An arginine on a loop of our target, 2-amino-4-hydroxy-6-hydroxymethyldihydropteridine pyrophosphokinase, offers a binder both a positive charge and a flat face for aromatic rings. The same site includes leucines, a cluster of acids and a histidine-proline pair. Our binder is a helical miniprotein of 64 residues. All structures and binding effects here are computed rather than measured, and may be mistaken.

Here is the target: MTLAAVALGANLGDAAATVNEAFARLDLLPATRVIARSPRYRTAPVGYAGQPDFINAAALVETTLDADALLAALLEIESDCGRVRTFRNAPRTLDLDLLTWGELVRDDRALTLPHPRMHERAFVLAPLADIAPDLSVPGRGRVAELLSVLDCSGVERID

And here is the starting binder: MFEELFEEIFRIFDELLRNNPEKFEEFMEEFEEIKEELRGIYPVPNFDDTFARARYYFRQRYYR

Predicted structure:
């Protein structure tokens, strides 16, 4: 069994319900179960004016899937929960990002782990810190320490 | 995974970003819009999986 961290984000339709559905779908994956679900956060959108706020969250899962198989499963959930065709700068239905998979470090086109930008993103680290403050991000440090140096304005816990 | 489709997606997106890195989110939308055009060029069984993996790669690196 390997511990993996997953980031969730949605801003189209009932985004809070979409995030809840994604948690449920993660728990139904083969050889995988959700062991922690973060509170949900509201985050101001970047780029396109008029977009709804994002709902962001994080999950910890235990899995025997390898990292490539887990990513493939996450992308299937995204496909099932949304459709890709939207107008320019349109809201997205669901993003699932694989943040960490154990201590694995990968840096290739098929998979990059740990997630290459998570240490810069308050909307990722804030919910993750609620459930795994001591989780080590390989090469970067602990989640709580990484969060402590970020500007969290615009990231609001709603649960 | 079909290397030709993966390399073509990477080439298109890399070319767009090289000259206009500040327009990342706009280019992610264009990437989604050309999906069906690419499907016509690369009608392979794993098209959706390959496209989704390429989209994920660029989302990880360039989405803010």

We compare each candidate with the parent sequence, the best design so far. The first carries F6M and Y56M. Binder Phe6 rests against that target arginine, Arg109, while Tyr56 touches target Leu71, Leu75 and Asp97 and hydrogen-bonds to the Leu98 backbone. Relative to the start, the pair is predicted to favor complex formation, so we keep both. Met6 has no steady partner and Met56 retains only the leucines, but binder Arg55 gains a salt bridge to target Asp95. Such adjustments may outweigh the losses, though neither mutation can be credited alone.

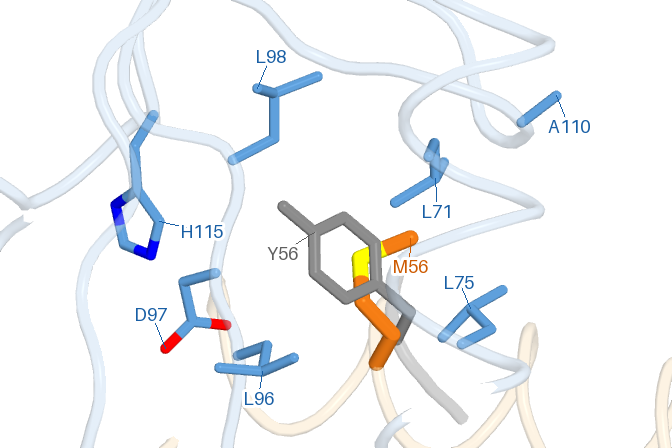
Y56M near target Leu71, Leu75 and Leu98, with the old side chain gray, the new one orange and the target blue. Only one of the repeated predictions is pictured each time, with dashes for its possible hydrogen bonds; a bond that most other predictions lack is treated as absent in the text.

Next come E26M and E29L. Binder Glu26 lies against target Tyr48, and Glu29 grazes target Asn89. This variant is expected to bind less strongly, and we drop it. Neither new side chain finds a lasting contact, so we may simply be exposing greasy groups to water.

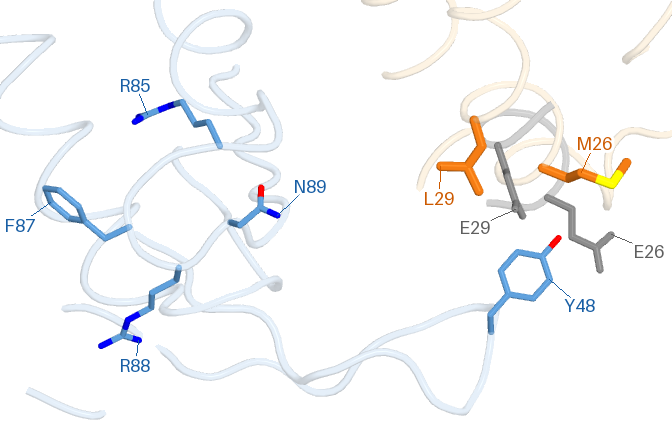
E26M and E29L near target Tyr48 and Asn89.

Now take M56Y and R61L. Binder Met56 touches target Leu71 and Leu75, and Arg61 hydrogen-bonds to target Thr112. Under these mutations, the modelled interface becomes stronger, and both join the parent sequence. Tyr56 recovers its contact with target Asp97 and its bond to the Leu98 backbone. Leu61 settles against target Pro116, with a backbone hydrogen bond to Arg117. Leucine plausibly suits the nonpolar proline ring, but the restored tyrosine could also explain the gain.

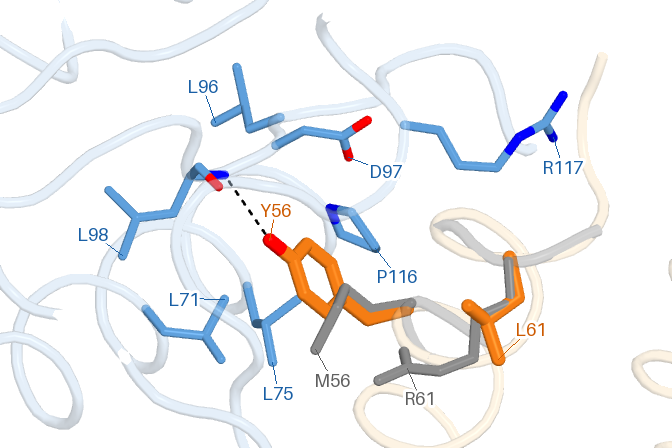
M56Y and R61L with target Leu71, Leu75, Leu98, Pro116 and Arg117.

We make a single change, Q60S, where the binder's glutamine touches target His115 and Pro116 and hydrogen-bonds to the Thr112 backbone. The predicted outcome for binding is an improvement, and we carry it forward. Serine keeps both ring contacts but gives up the hydrogen bond. Perhaps a small residue fits here with less strain.

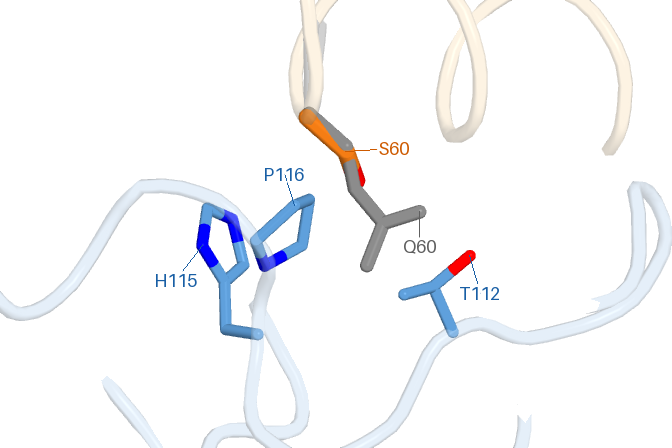
Q60S beside target Thr112, His115 and Pro116.

Consider E7T with E36D. Binder Glu7 forms a salt bridge with target Arg109, while Glu36 has no regular partner. Relative to the parent sequence, the pair seems to strongly disfavor complex formation in the prediction, and is discarded. Neither replacement holds on to the target. The lost salt bridge is the natural suspect, although aspartate could also destabilize the binder's second helix.

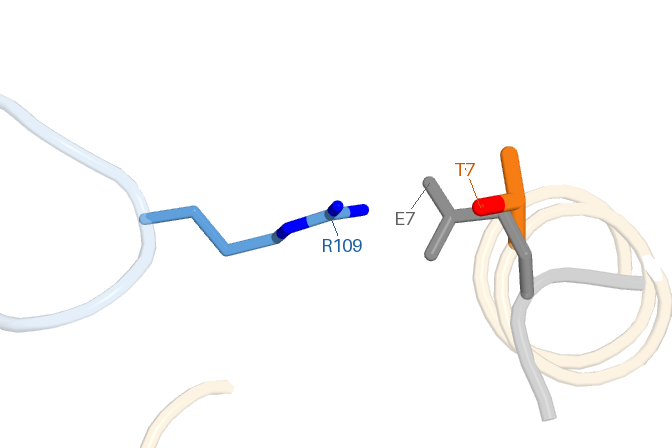
E7T beside target Arg109.

What about F24L? Binder Phe24, in the second helix, makes no sustained contact with the target. The variant is predicted to bind less strongly, so phenylalanine stays. Leu24 just brushes target Tyr48, and binder Glu29 loses its hydrogen bond to that tyrosine. The larger ring may help position the helix.

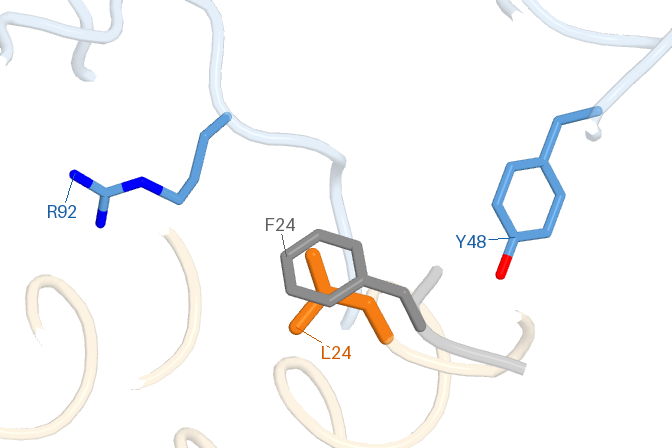
F24L with target Tyr48 and Arg92.

Our next candidate combines F10G and Y63W. Binder Phe10 leans on target Arg109. Tyr63, in the binder's tail, touches target Phe123 and makes backbone hydrogen bonds to Arg117 and Arg121. Under these mutations, the computed interface becomes much weaker, and we keep neither. Trp63 reaches additional target residues, Asp97, His115 and Val124, but Arg109 loses both the binder's ring and its salt bridge with binder Glu7. Glycine may also loosen the first helix.

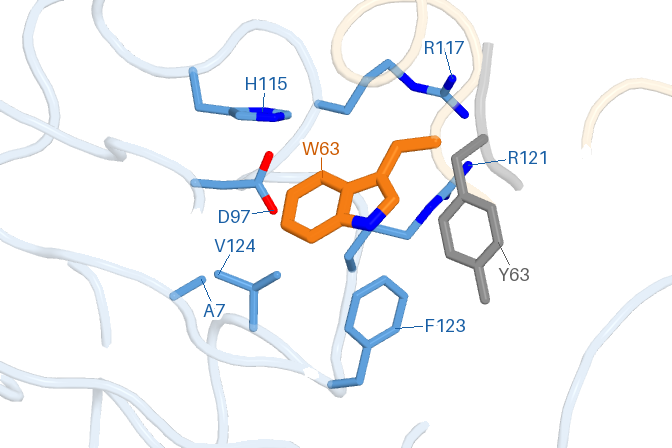
Y63W among target Asp97, His115, Arg117, Phe123 and Val124.

We turn to E29T, replacing the binder glutamate that hydrogen-bonds to target Tyr48. The predicted outcome is essentially no change, and the parent sequence stands. Threonine loses the bond and only skims target Asn89, which suggests that this bond contributes little.

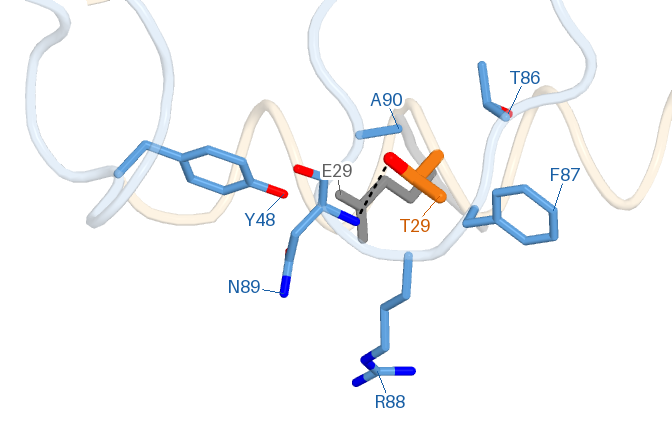
E29T near target Tyr48 and Asn89.

Now try S60Y and L61Y. Binder Ser60 sits against target His115 and Pro116, and Leu61 shares that proline. Relative to the parent sequence, the pair is predicted to disfavor complex formation sharply, and we set it aside. The binder cannot be placed reliably, so we have no new contacts to interpret. Neighboring tyrosines may be too bulky here.

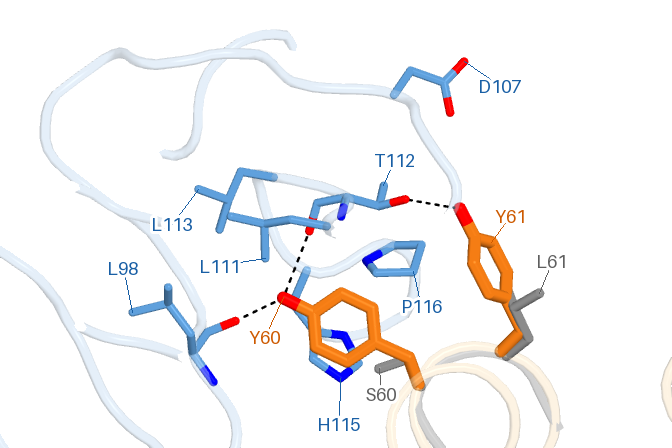
S60Y and L61Y with target Thr112, His115 and Pro116.

Here is Y63W alone, replacing the binder tyrosine next to target Phe123. The variant is expected to bind about as strongly, so we retain tyrosine. Tryptophan touches target Phe54 and Phe123 and preserves the backbone bonds to Arg117 and Arg121. That points to F10G as the likely source of the earlier pair's large loss.

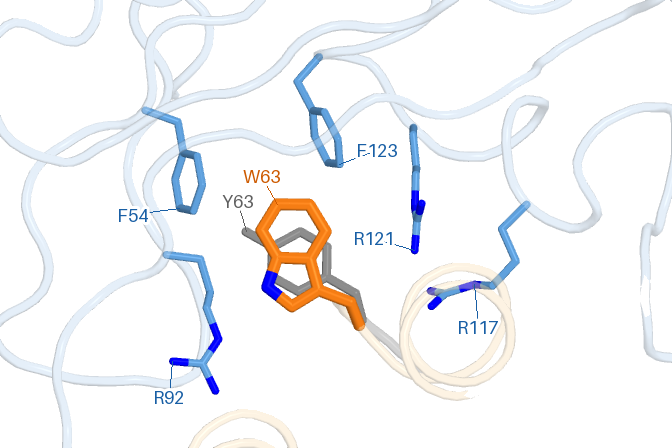
Y63W with target Phe54, Arg117, Arg121 and Phe123.

Take E26Y with R59D. Binder Glu26 currently has no stable contact. Arg59 forms salt bridges with target Glu78, Asp95 and Asp97, and hydrogen-bonds to the Leu96 backbone. Under these mutations, the modelled interface becomes far weaker, and both are dropped. Tyr26 finds no partner. Asp59 pairs with target Arg92 but sits close to Asp95. Putting a negative charge into an acidic cluster probably explains much of the loss, although it is not tested alone.

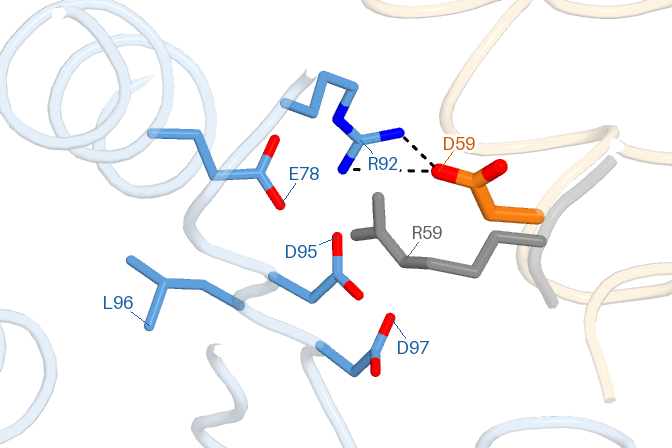
R59D among target Glu78, Arg92, Asp95 and Asp97.

We now make L61Y by itself, where the binder's leucine meets target Pro116 and bonds through its backbone to Arg117. The predicted outcome is a steep decline, so leucine remains. Tyrosine preserves both interactions, and the local contacts do not explain the result. Its bulk might disturb its neighbors, since binder Arg59 loses a backbone bond to target Arg121.

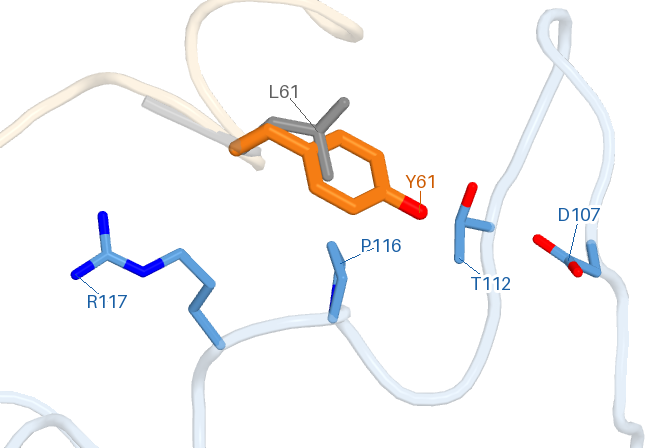
L61Y beside target Pro116 and Arg117.

Next are E29R and S60R, at the binder positions facing target Tyr48 and the His115-Pro116 pair, respectively. Relative to the parent sequence, they are computed to disfavor complex formation heavily, and neither is kept. Arg29 has no steady contact. Arg60 adds hydrogen bonds to the target backbone at Leu98 and Thr112, but the whole binder shifts. Those bonds may come at the expense of the overall fit.

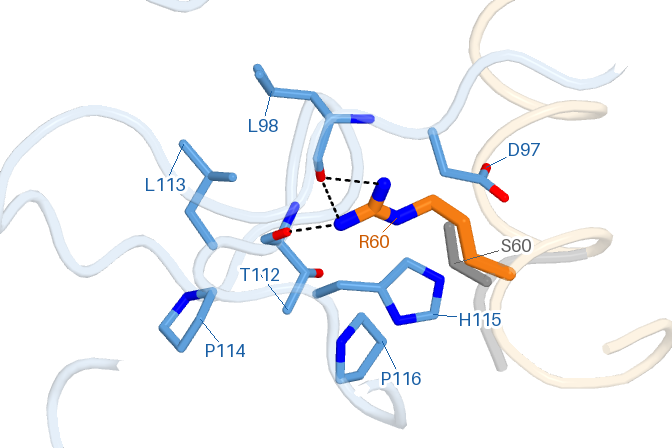
S60R with target Leu98, Thr112, His115 and Pro116.

What about Y63L, which removes the binder's ring beside target Phe123? This variant is predicted to bind about as strongly, and the parent sequence is unchanged. Leucine loses the Phe123 contact but keeps the backbone bonds to target Arg117 and Arg121. Since tryptophan alone is also tolerated, the backbone probably matters more here than the side chain.

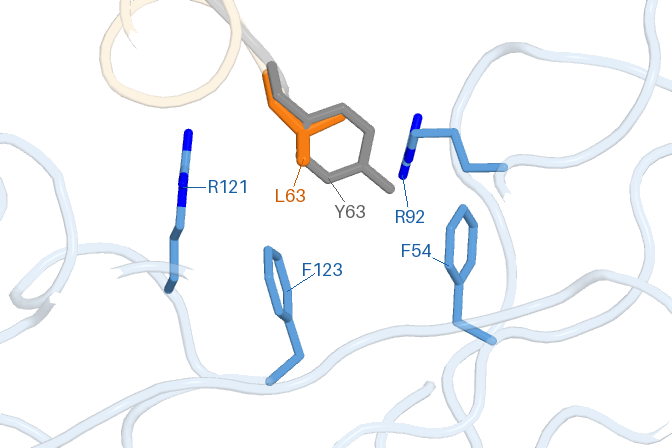
Y63L near target Phe54, Arg121 and Phe123.

Another candidate pairs E29R with S60Q. Again, binder Glu29 starts out bonded to target Tyr48, and Ser60 lies against target His115 and Pro116. Under these mutations, the predicted interface becomes much weaker, and we discard them. Gln60 keeps the ring contacts, Arg29 has no partner, and the binder shifts again. The loss exceeds the earlier gap between glutamine and serine, suggesting that Arg29 adds a cost, perhaps through repulsion from the target's arginine-bearing loop.

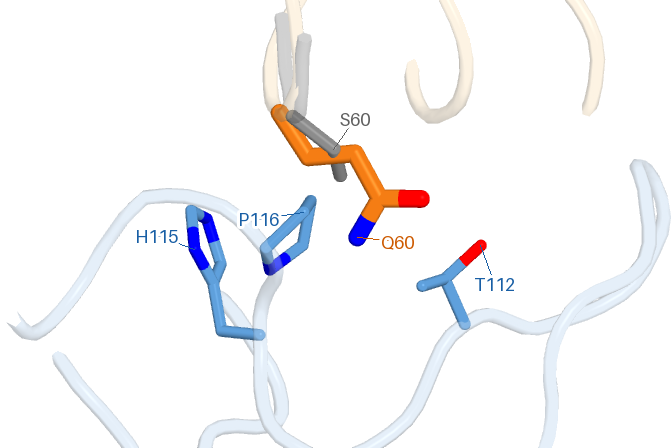
S60Q beside target Thr112, His115 and Pro116.

We make the mutation Y57Q, where the binder's tyrosine lies against target Arg109. The computed outcome for binding is a decline, so tyrosine stays. Glutamine still touches Arg109, reaches target Leu111, and hydrogen-bonds to Thr112 and the Asp108 backbone. A broad ring against arginine may be worth more than polar bonds that must compete with water.

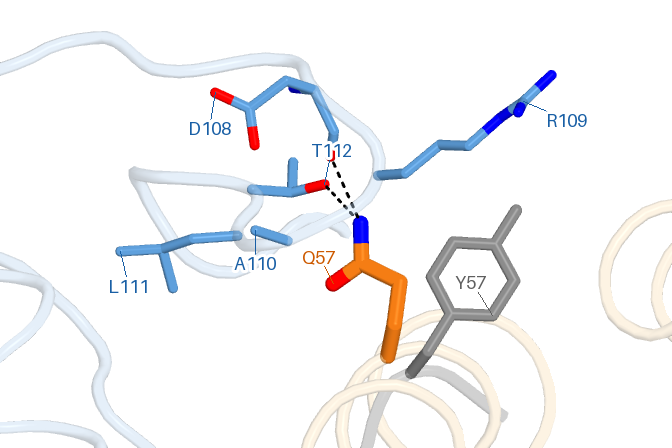
Y57Q with target Asp108, Arg109, Leu111 and Thr112.

The best design overall is therefore the fourth candidate, carrying F6M, Q60S and R61L. It is predicted to bind far better than the start, with a confidently modelled interface.

Here is its sequence: MFEELMEEIFRIFDELLRNNPEKFEEFMEEFEEIKEELRGIYPVPNFDDTFARARYYFRSLYYR

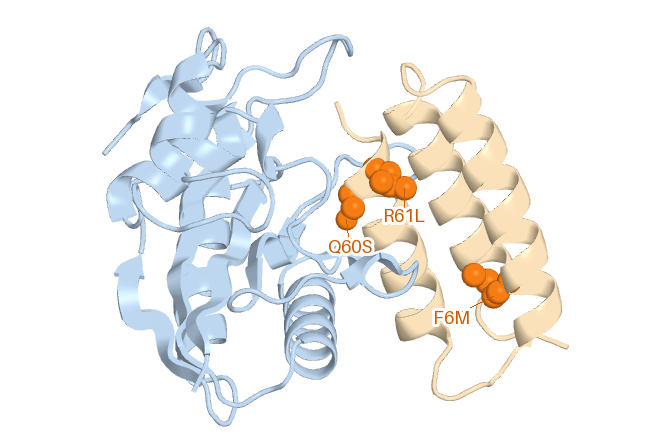
The whole final complex, with the target pale blue, the binder pale orange, and the F6M, Q60S and R61L side chains as orange spheres.

So what does this target want? The predictions favor a third helix that presents Arg55 and Arg59 to the target's acidic cluster, and Tyr56 to its leucines and Leu98 backbone. Around target Arg109, they favor an acid at binder position 7 and aromatic rings at 10 and 57. Against target His115 and Pro116, they prefer a small serine at 60 and a moderately sized leucine at 61. Binder position 63 accepts different side chains while its backbone bonds persist.

They argue against tyrosine at 61 and glutamine at 57 and, on the less direct evidence of paired mutations, against bulky residues at 60, an acid at 59, arginine at 29 and glycine at 10. Extra contacts alone do not promise a better predicted binder.